Redesigning a minibinder for a Crp/Fnr family regulator

The target was a Crp/Fnr family transcriptional regulator from Cyanophyceae.

Target sequence: MSLVSITSATEAQEWRELCQWAEEHYRCRTFPKDVRIPTRPGLVYITQEGVVRLVSQTPERREVFVGFITAGFPFELSNPERFELKACTHADRTTVMWFYWQDLEQWPYLHQKIQENFRQQLQRKLLWLGNLGQRRAIDRLKGFLSLLIEEYGQPCEQGMYLPWPLTHAQIGDAIGATRVTVTRLLGSLRSKGFVQVLDQNLICIPNGVKLQPTPKKAASA

Starting binder sequence: MEEIKERLKKALKIINDAENEVQELQDIAEKENASDKVKKQLQETILELFEEFRIIDEVHHTLENE

In silico complex, binder last:
Amino acid sequence: MSLVSITSATEAQEWRELCQWAEEHYRCRTFPKDVRIPTRPGLVYITQEGVVRLVSQTPERREVFVGFITAGFPFELSNPERFELKACTHADRTTVMWFYWQDLEQWPYLHQKIQENFRQQLQRKLLWLGNLGQRRAIDRLKGFLSLLIEEYGQPCEQGMYLPWPLTHAQIGDAIGATRVTVTRLLGSLRSKGFVQVLDQNLICIPNGVKLQPTPKKAASA
Amino acid sequence: MEEIKERLKKALKIINDAENEVQELQDIAEKENASDKVKKQLQETILELFEEFRIIDEVHHTLENE
Repeated sequence: MSLVSITSATEAQEWRELCQWAEEHYRCRTFPKDVRIPTRPGLVYITQEGVVRLVSQTPERREVFVGFITAGFPFELSNPERFELKACTHADRTTVMWFYWQDLEQWPYLHQKIQENFRQQLQRKLLWLGNLGQRRAIDRLKGFLSLLIEEYGQPCEQGMYLPWPLTHAQIGDAIGATRVTVTRLLGSLRSKGFVQVLDQNLICIPNGVKLQPTPKKAASA
Repeated sequence: MEEIKERLKKALKIINDAENEVQELQDIAEKENASDKVKKQLQETILELFEEFRIIDEVHHTLENE
């Protein structure tokens, strides 16, 4: 749940105070699209406006998309020796704030919601990890799209859509498939009416559609 | 210790203002179609100023906890 999704007057006041405090202490920056945000361990970042994509850089130097951090959501990254976790802006005029954990003690309701959100993010990443264990690329693609729409999807007349584009290469890197394979599999899902592509290459799951794993019987080894 | 904290806040403002000035230069470079190399160098400078701000802010944070 977004930190801007205010459930009480106290939370709304804390959010306004936190944003004002960040501005007064120069803890707020606005970036153009496709810029790496320099991050350090021990700092809590919050997307104030726009969207951040989280990326893992593998030892083979490929960047693997691992999620979005949208307005009102926090992130914290570490830099393990073999892998690099990065935050990159995914939209123009993306504004990010940052805090030490001690700073957040001034706002106990937001502090608690940030901790709850990190716990929820962990659960979502465990589901993502489980999806990567599926044997067939079509099932990994279906699960990937379902998880993204469930977490970030927005309603439209046609169904539920992901409000930011991902390239076929980005999808492929995220599910362990080639760009060509993703293009072919998405084409198949589109021809069967399970997926639509809207203007600006936005992926949509139409009304009434659920992306189900391929039945073992139908797969006929 | 209060004087050190006050001077650190002044340093933070100076770095913040420098970053803002380079952001203005980046906007001008875009409008005047500067080379890709110049645009990249300006973006890298902005990000480096942002990192220096954060490093100095870490010193200020350390002093606030003493």

All structures and outcomes here were computed predictions, and none was tested by experiment.

Round 1 made the swap Ala11Leu in the first helix of the binder, which had no reliable placement on the target. The calculation showed no preference. The placement stayed uncertain, and Ala11 was retained.

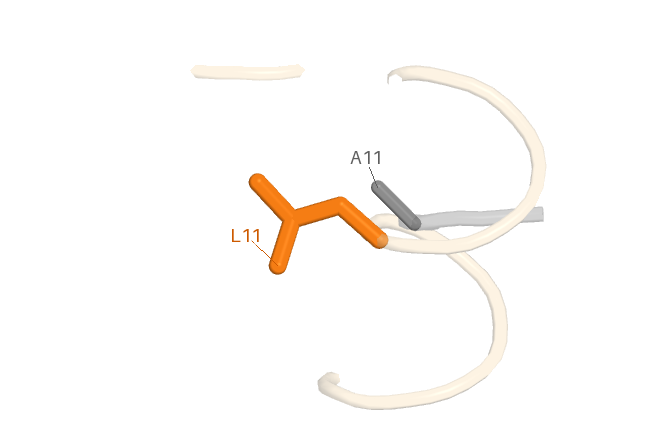
Ala11Leu is shown with the old side chain gray and the new one orange; target residues, blue in other close-ups, were too distant to draw. Only one of the repeated predictions is pictured each time, with dashes for its possible hydrogen bonds; a bond that most other predictions lack is treated as absent in the text.

Round 2 tried Arg54Ile in the second helix, where the arginine had no assignable contacts. The variant was predicted to bind more tightly and became the parent sequence. Ile54 rested against target Arg40 and Trp98, suggesting that a hydrophobic side chain suited this spot better than another positive charge.

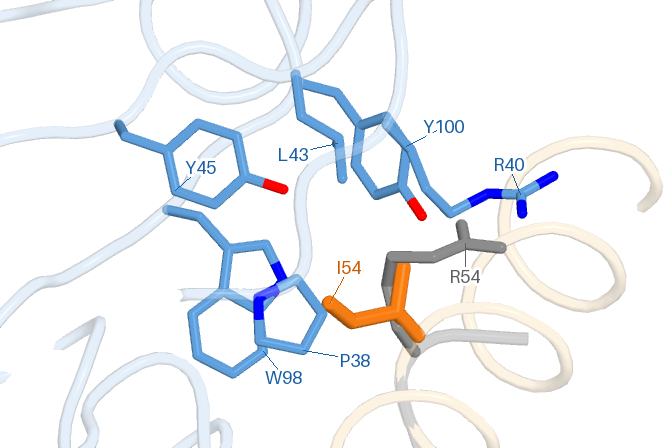
Arg54Ile is shown with target Arg40, Tyr45 and Trp98.

Round 3 combined Phe50Gln and Asp57Ser in the second helix. Phe50 had lain against target Arg29, Phe31, Pro38 and Trp98, while Asp57 formed a salt bridge with target Arg27. The pair was strongly disfavored by the calculation. The binder could no longer be placed reliably, perhaps through losing the ring's packing, the charge pair or both.

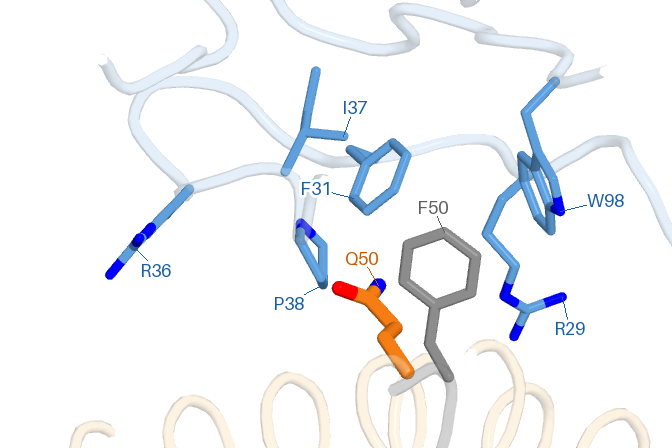
Phe50Gln is shown with target Phe31, Pro38 and Trp98.

Round 4 introduced Leu47Met where the second helix met target Phe31, Val35 and Pro38. Predicted binding was essentially unchanged, so leucine stayed. Methionine touched the same residues, and this nonpolar patch apparently accepted either shape.

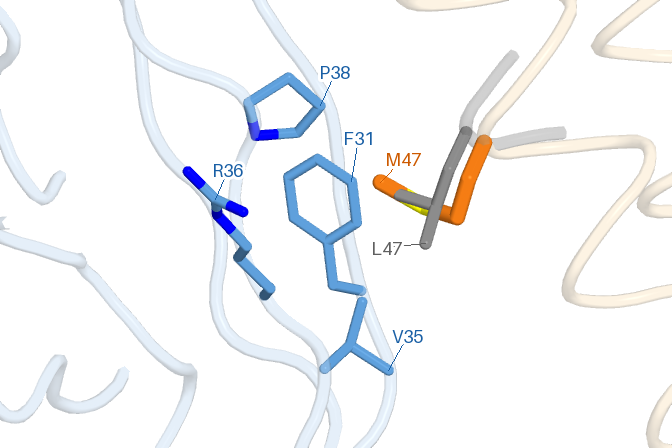
Leu47Met is shown with target Phe31, Val35 and Pro38.

Round 5 paired Asp57Trp with Glu58Asp. Asp57 had bridged to target Arg27, and Glu58 to target Arg40, with a backbone hydrogen bond to target Tyr100. The variant underperformed in silico, and its placement became uncertain. Tryptophan's bulk or aspartate's shorter reach could have been responsible.

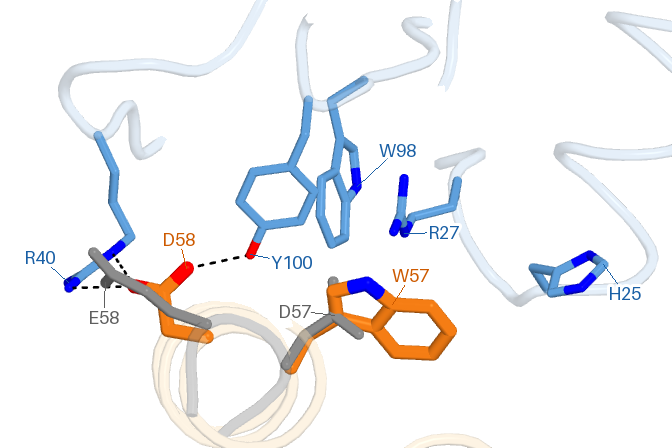
Asp57Trp and Glu58Asp are shown with target Arg27, Arg40 and Tyr100.

Round 6 made Phe50Leu, facing target Phe31 and Trp98, and Glu51Arg, beside target Pro38. The calculation favored the pair, and both were carried forward. Leu50 kept the phenylalanine's partners, while Arg51 made no steady contact. An aromatic ring seemed unnecessary, though neither swap could be credited alone.

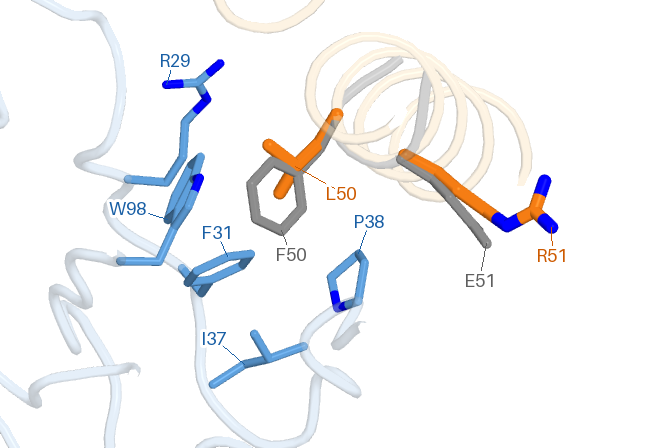
Phe50Leu and Glu51Arg are shown with target Phe31, Pro38 and Trp98.

Round 7 brought Gln23Tyr, Leu50Ala and Glu58Asn. Gln23, in the first helix, had grazed target Thr30; Leu50 had covered the patch around target Phe31; and Glu58 had paired with target Arg40. Much weaker binding was predicted, with no dependable placement. Alanine probably left a gap and asparagine lacked the charge, but the three effects were inseparable.

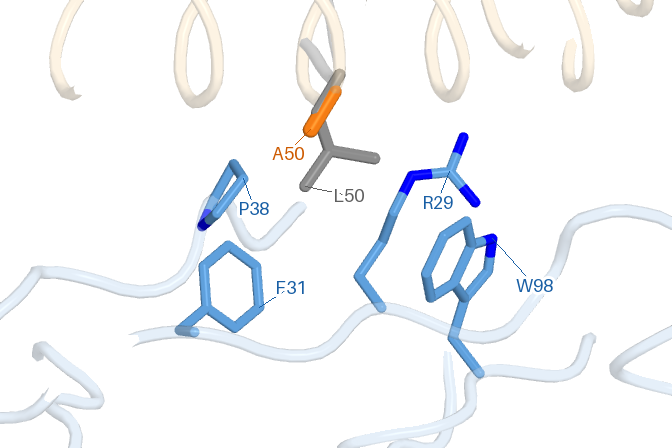
Leu50Ala is shown with target Arg29, Phe31, Pro38 and Trp98.

Round 8 tested Ile54Leu at the contact with target Arg40 and Trp98. It outperformed the parent sequence in silico and replaced it. Leu54 kept both partners and also reached target Pro38. Because these side chains are isomers, the gain likely came from shape: leucine branches farther from the backbone and also suits helices better.

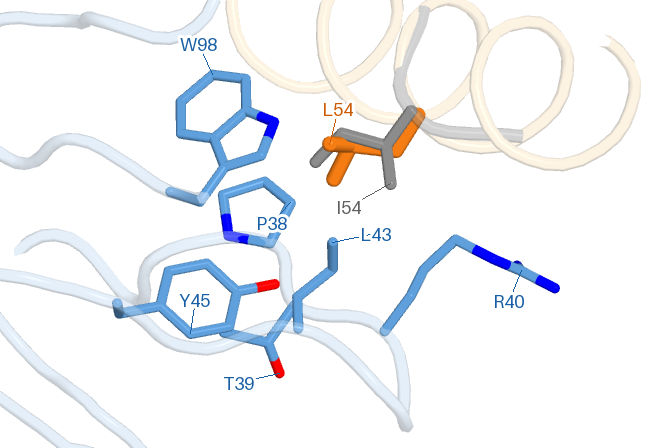
Ile54Leu is shown with target Pro38, Arg40 and Trp98.

Round 9 combined Gln43Leu, Leu50His and Asp57Met. Binder Gln43 had touched target Pro32 and Val35, Leu50 the patch around target Phe31, and Asp57 target Arg27. The trio was predicted to bind more tightly and became the parent sequence.

Binder Leu43 kept the same partners, and His50 touched target Phe31, Pro38 and Trp98 but left Arg29. Met57 traded the salt bridge for packing against target Arg27, Leu43, Trp98 and Tyr100. In the first helix, Asn16, Asn20 and Gln23 gained hydrogen bonds to target Arg29. Both the broader packing and these bonds may have contributed.

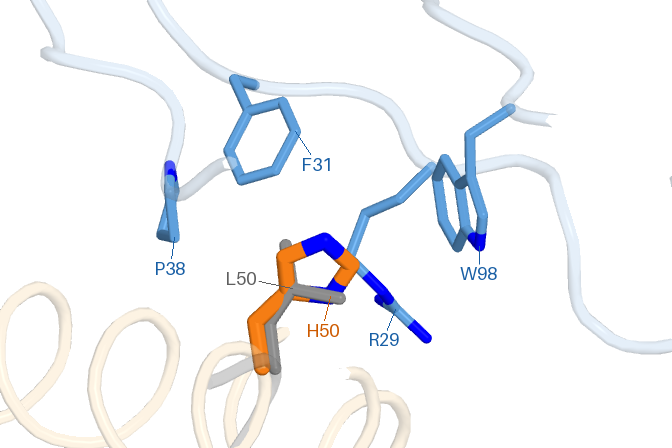
Leu50His is shown with target Arg29, Phe31, Pro38 and Trp98.

Round 10 made Asn65His near the binder's C terminus, where asparagine hydrogen-bonded to target Gln102. The calculation rated the two about equally, and Asn65 stayed. His65 only brushed target Gln102, and binder His61 lost contact with it, suggesting that these interactions mattered little.

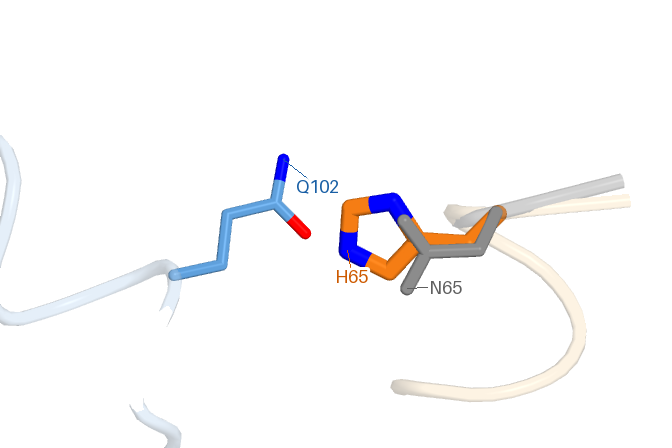
Asn65His is shown with target Gln102.

Round 11 joined Met57Gln, at the patch around target Trp98 and Tyr100, with Asn65Leu, opposite target Gln102. The variant roughly matched the parent sequence in silico and was not adopted. Gln57 lay against target Arg27 and Tyr100 and hydrogen-bonded to Trp98, possibly offsetting lost packing. Leu65 merely skimmed target Gln102.

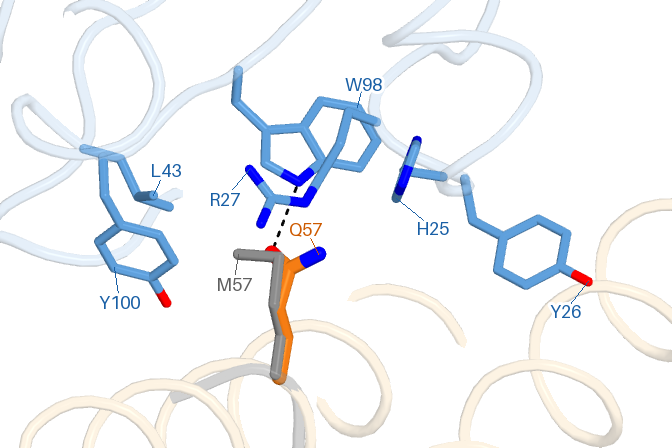
Met57Gln is shown with target Arg27, Trp98 and Tyr100.

Round 12 tried Glu19Ala, Phe53Tyr and Glu58Thr. The glutamates had formed salt bridges with target Arg29 and Arg40, respectively, and Phe53 had leaned on target Tyr26 and Trp98. The calculation strongly disfavored this set. Tyr53 added hydrogen bonds to the backbone of target His25 and Tyr26, and Thr58 made one to target Arg40, while Ala19 scarcely reached target Arg29. The lost charge pairs plausibly outweighed the new bonds, although the tyrosine might also have hurt.

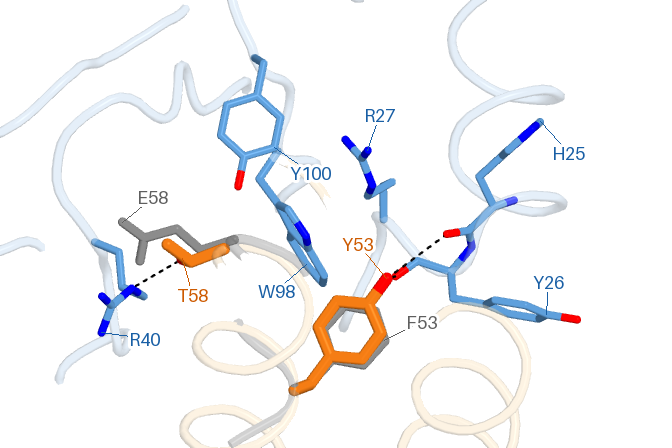
Phe53Tyr and Glu58Thr are shown with target His25, Tyr26, Arg40 and Trp98.

Round 13 made Lys5Ile, at a first-helix position without steady target contact, along with Leu43Gln and Met57Asp, which had packed near target Val35 and Trp98, respectively. Binding was predicted to weaken. Binder Gln43 retained its partners, while Asp57 regained the bridge to target Arg27 but lost methionine's packing. This hinted that binder Leu43, Met57 or both had helped in round 9.

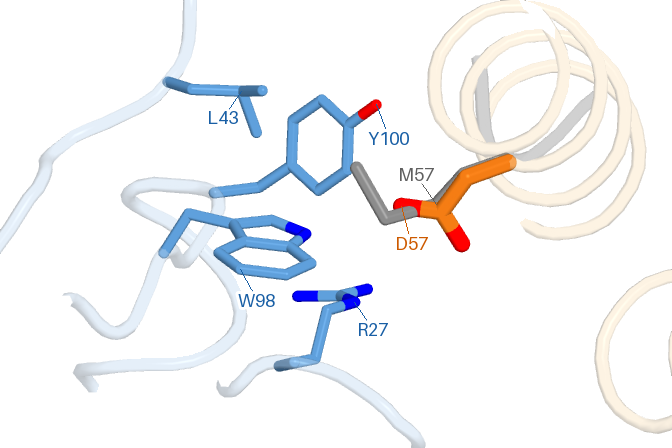
Met57Asp is shown with target Arg27, Leu43, Trp98 and Tyr100.

Round 14 paired Asn16Met with Arg51Thr. Asn16 had touched target Tyr26 and hydrogen-bonded to Arg29, and Arg51 by then rested on target Pro38. The pair underperformed in silico. Met16 kept only target Tyr26, Thr51 hardly met target Pro38, and binder Gln23 lost its bonds to target Arg29 and Thr30. A disrupted polar network was one likely cause.

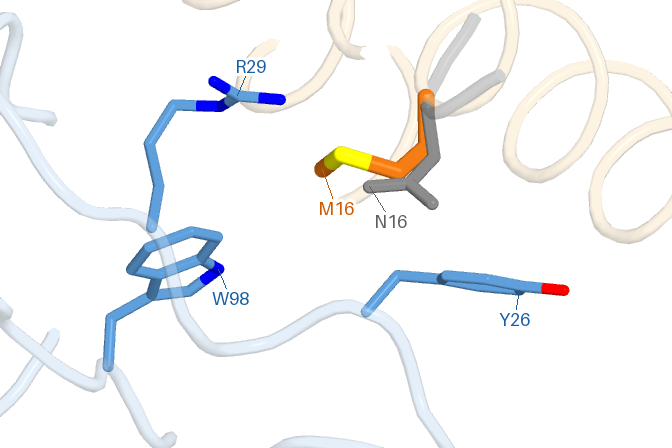
Asn16Met is shown with target Tyr26, Arg29 and Trp98.

Round 15 introduced His50Trp, Met57Phe and His61Trp. The old residues had spanned the target from Phe31 through Trp98 to Tyr100 and Gln102. This variant was predicted to bind far more weakly. Trp50 added contacts with target Cys28, Arg29 and the Pro38 backbone, Phe57 lost target Leu43, and Trp61 kept its partners. Binder Lys13 and Leu54 lost target Tyr26 and Thr39, respectively, so the larger rings may have disturbed the overall fit.

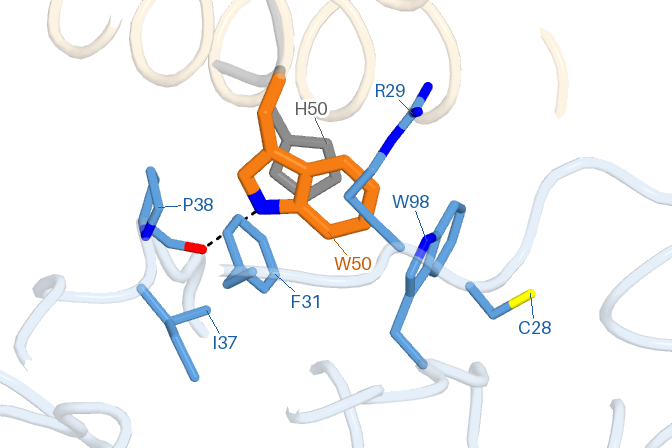
His50Trp is shown with target Cys28, Phe31, Pro38 and Trp98.

Round 16 combined Gln23Leu and His61Gln. Gln23 had hydrogen-bonded to target Arg29 and the Thr30 backbone, and His61 had touched target Tyr100 and Gln102. The swaps were disfavored by the calculation. Leu23 simply lay against target Arg29, and Gln61 kept only target Tyr100. The missing hydrogen bonds seemed the likelier cause, since the contact with target Gln102 had been dispensable earlier.

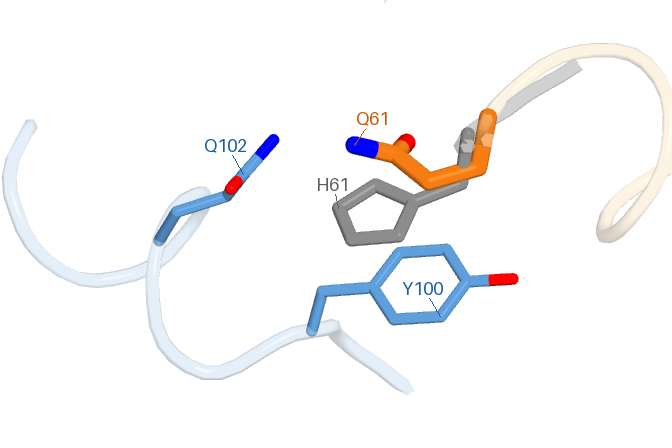
His61Gln is shown with target Tyr100 and Gln102.

Round 17 tested Leu54Gln, where leucine then sat against target Thr39, Arg40 and Trp98. Predicted binding was weaker. Gln54 hydrogen-bonded to target Tyr45 and the Pro38 backbone but lost Trp98. The new bonds probably failed to repay the lost packing and the cost of taking an amide out of water.

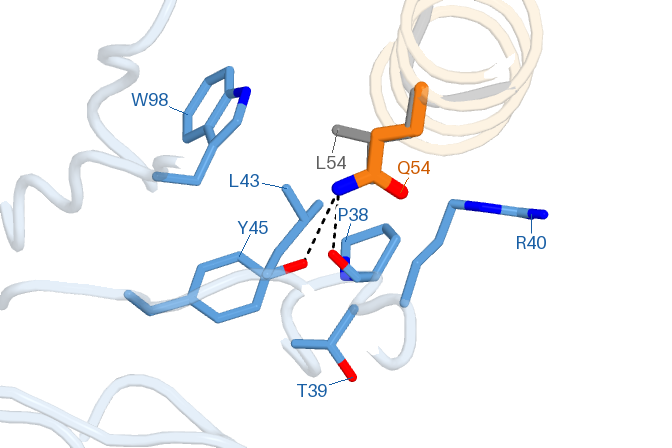
Leu54Gln is shown with target Pro38, Arg40, Tyr45 and Trp98.

The best design overall was the parent sequence from round 9, which far outperformed the start in silico and had a confidently predicted interface. It carried Gln43Leu, Phe50His, Glu51Arg, Arg54Leu and Asp57Met.

Final binder sequence: MEEIKERLKKALKIINDAENEVQELQDIAEKENASDKVKKQLLETILELHREFLIIMEVHHTLENE

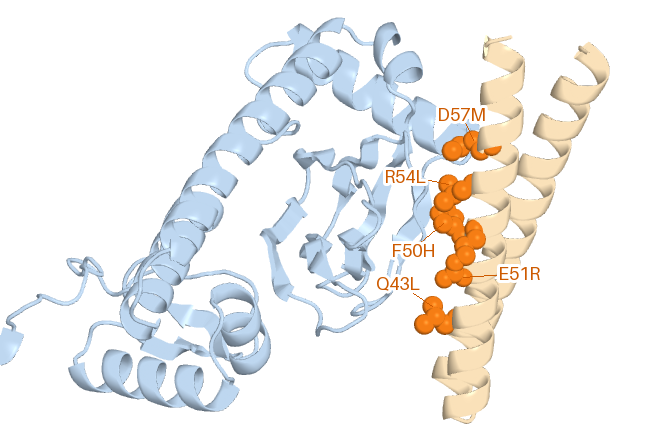
The final complex is shown with the target pale blue, the binder pale orange and the side chains that differed from the start as orange spheres.

The predictions favored a largely hydrophobic stripe along the binder's second helix, covering target Phe31, Pro38 and Trp98. The clearest evidence came from single swaps at binder position 54, where leucine surpassed isoleucine and glutamine, and isoleucine surpassed arginine. Position 47 accepted leucine or methionine. Combined swaps suggested, less firmly, leucine at 43, a medium-sized histidine or leucine at 50, phenylalanine at 53, and a flexible methionine or glutamine at 57.

Around that stripe, the predictions favored polar partners for the target's arginines: binder Asn16, Glu19, Asn20 and Gln23 for target Arg29, and binder Glu58 for target Arg40. Binder His61 covered target Tyr100, while position 65 tolerated change. The calculation disfavored combinations that stripped away those polar partners, cut position 50 down to alanine, or loaded positions 50, 57 and 61 with large aromatic rings, even when new contacts appeared.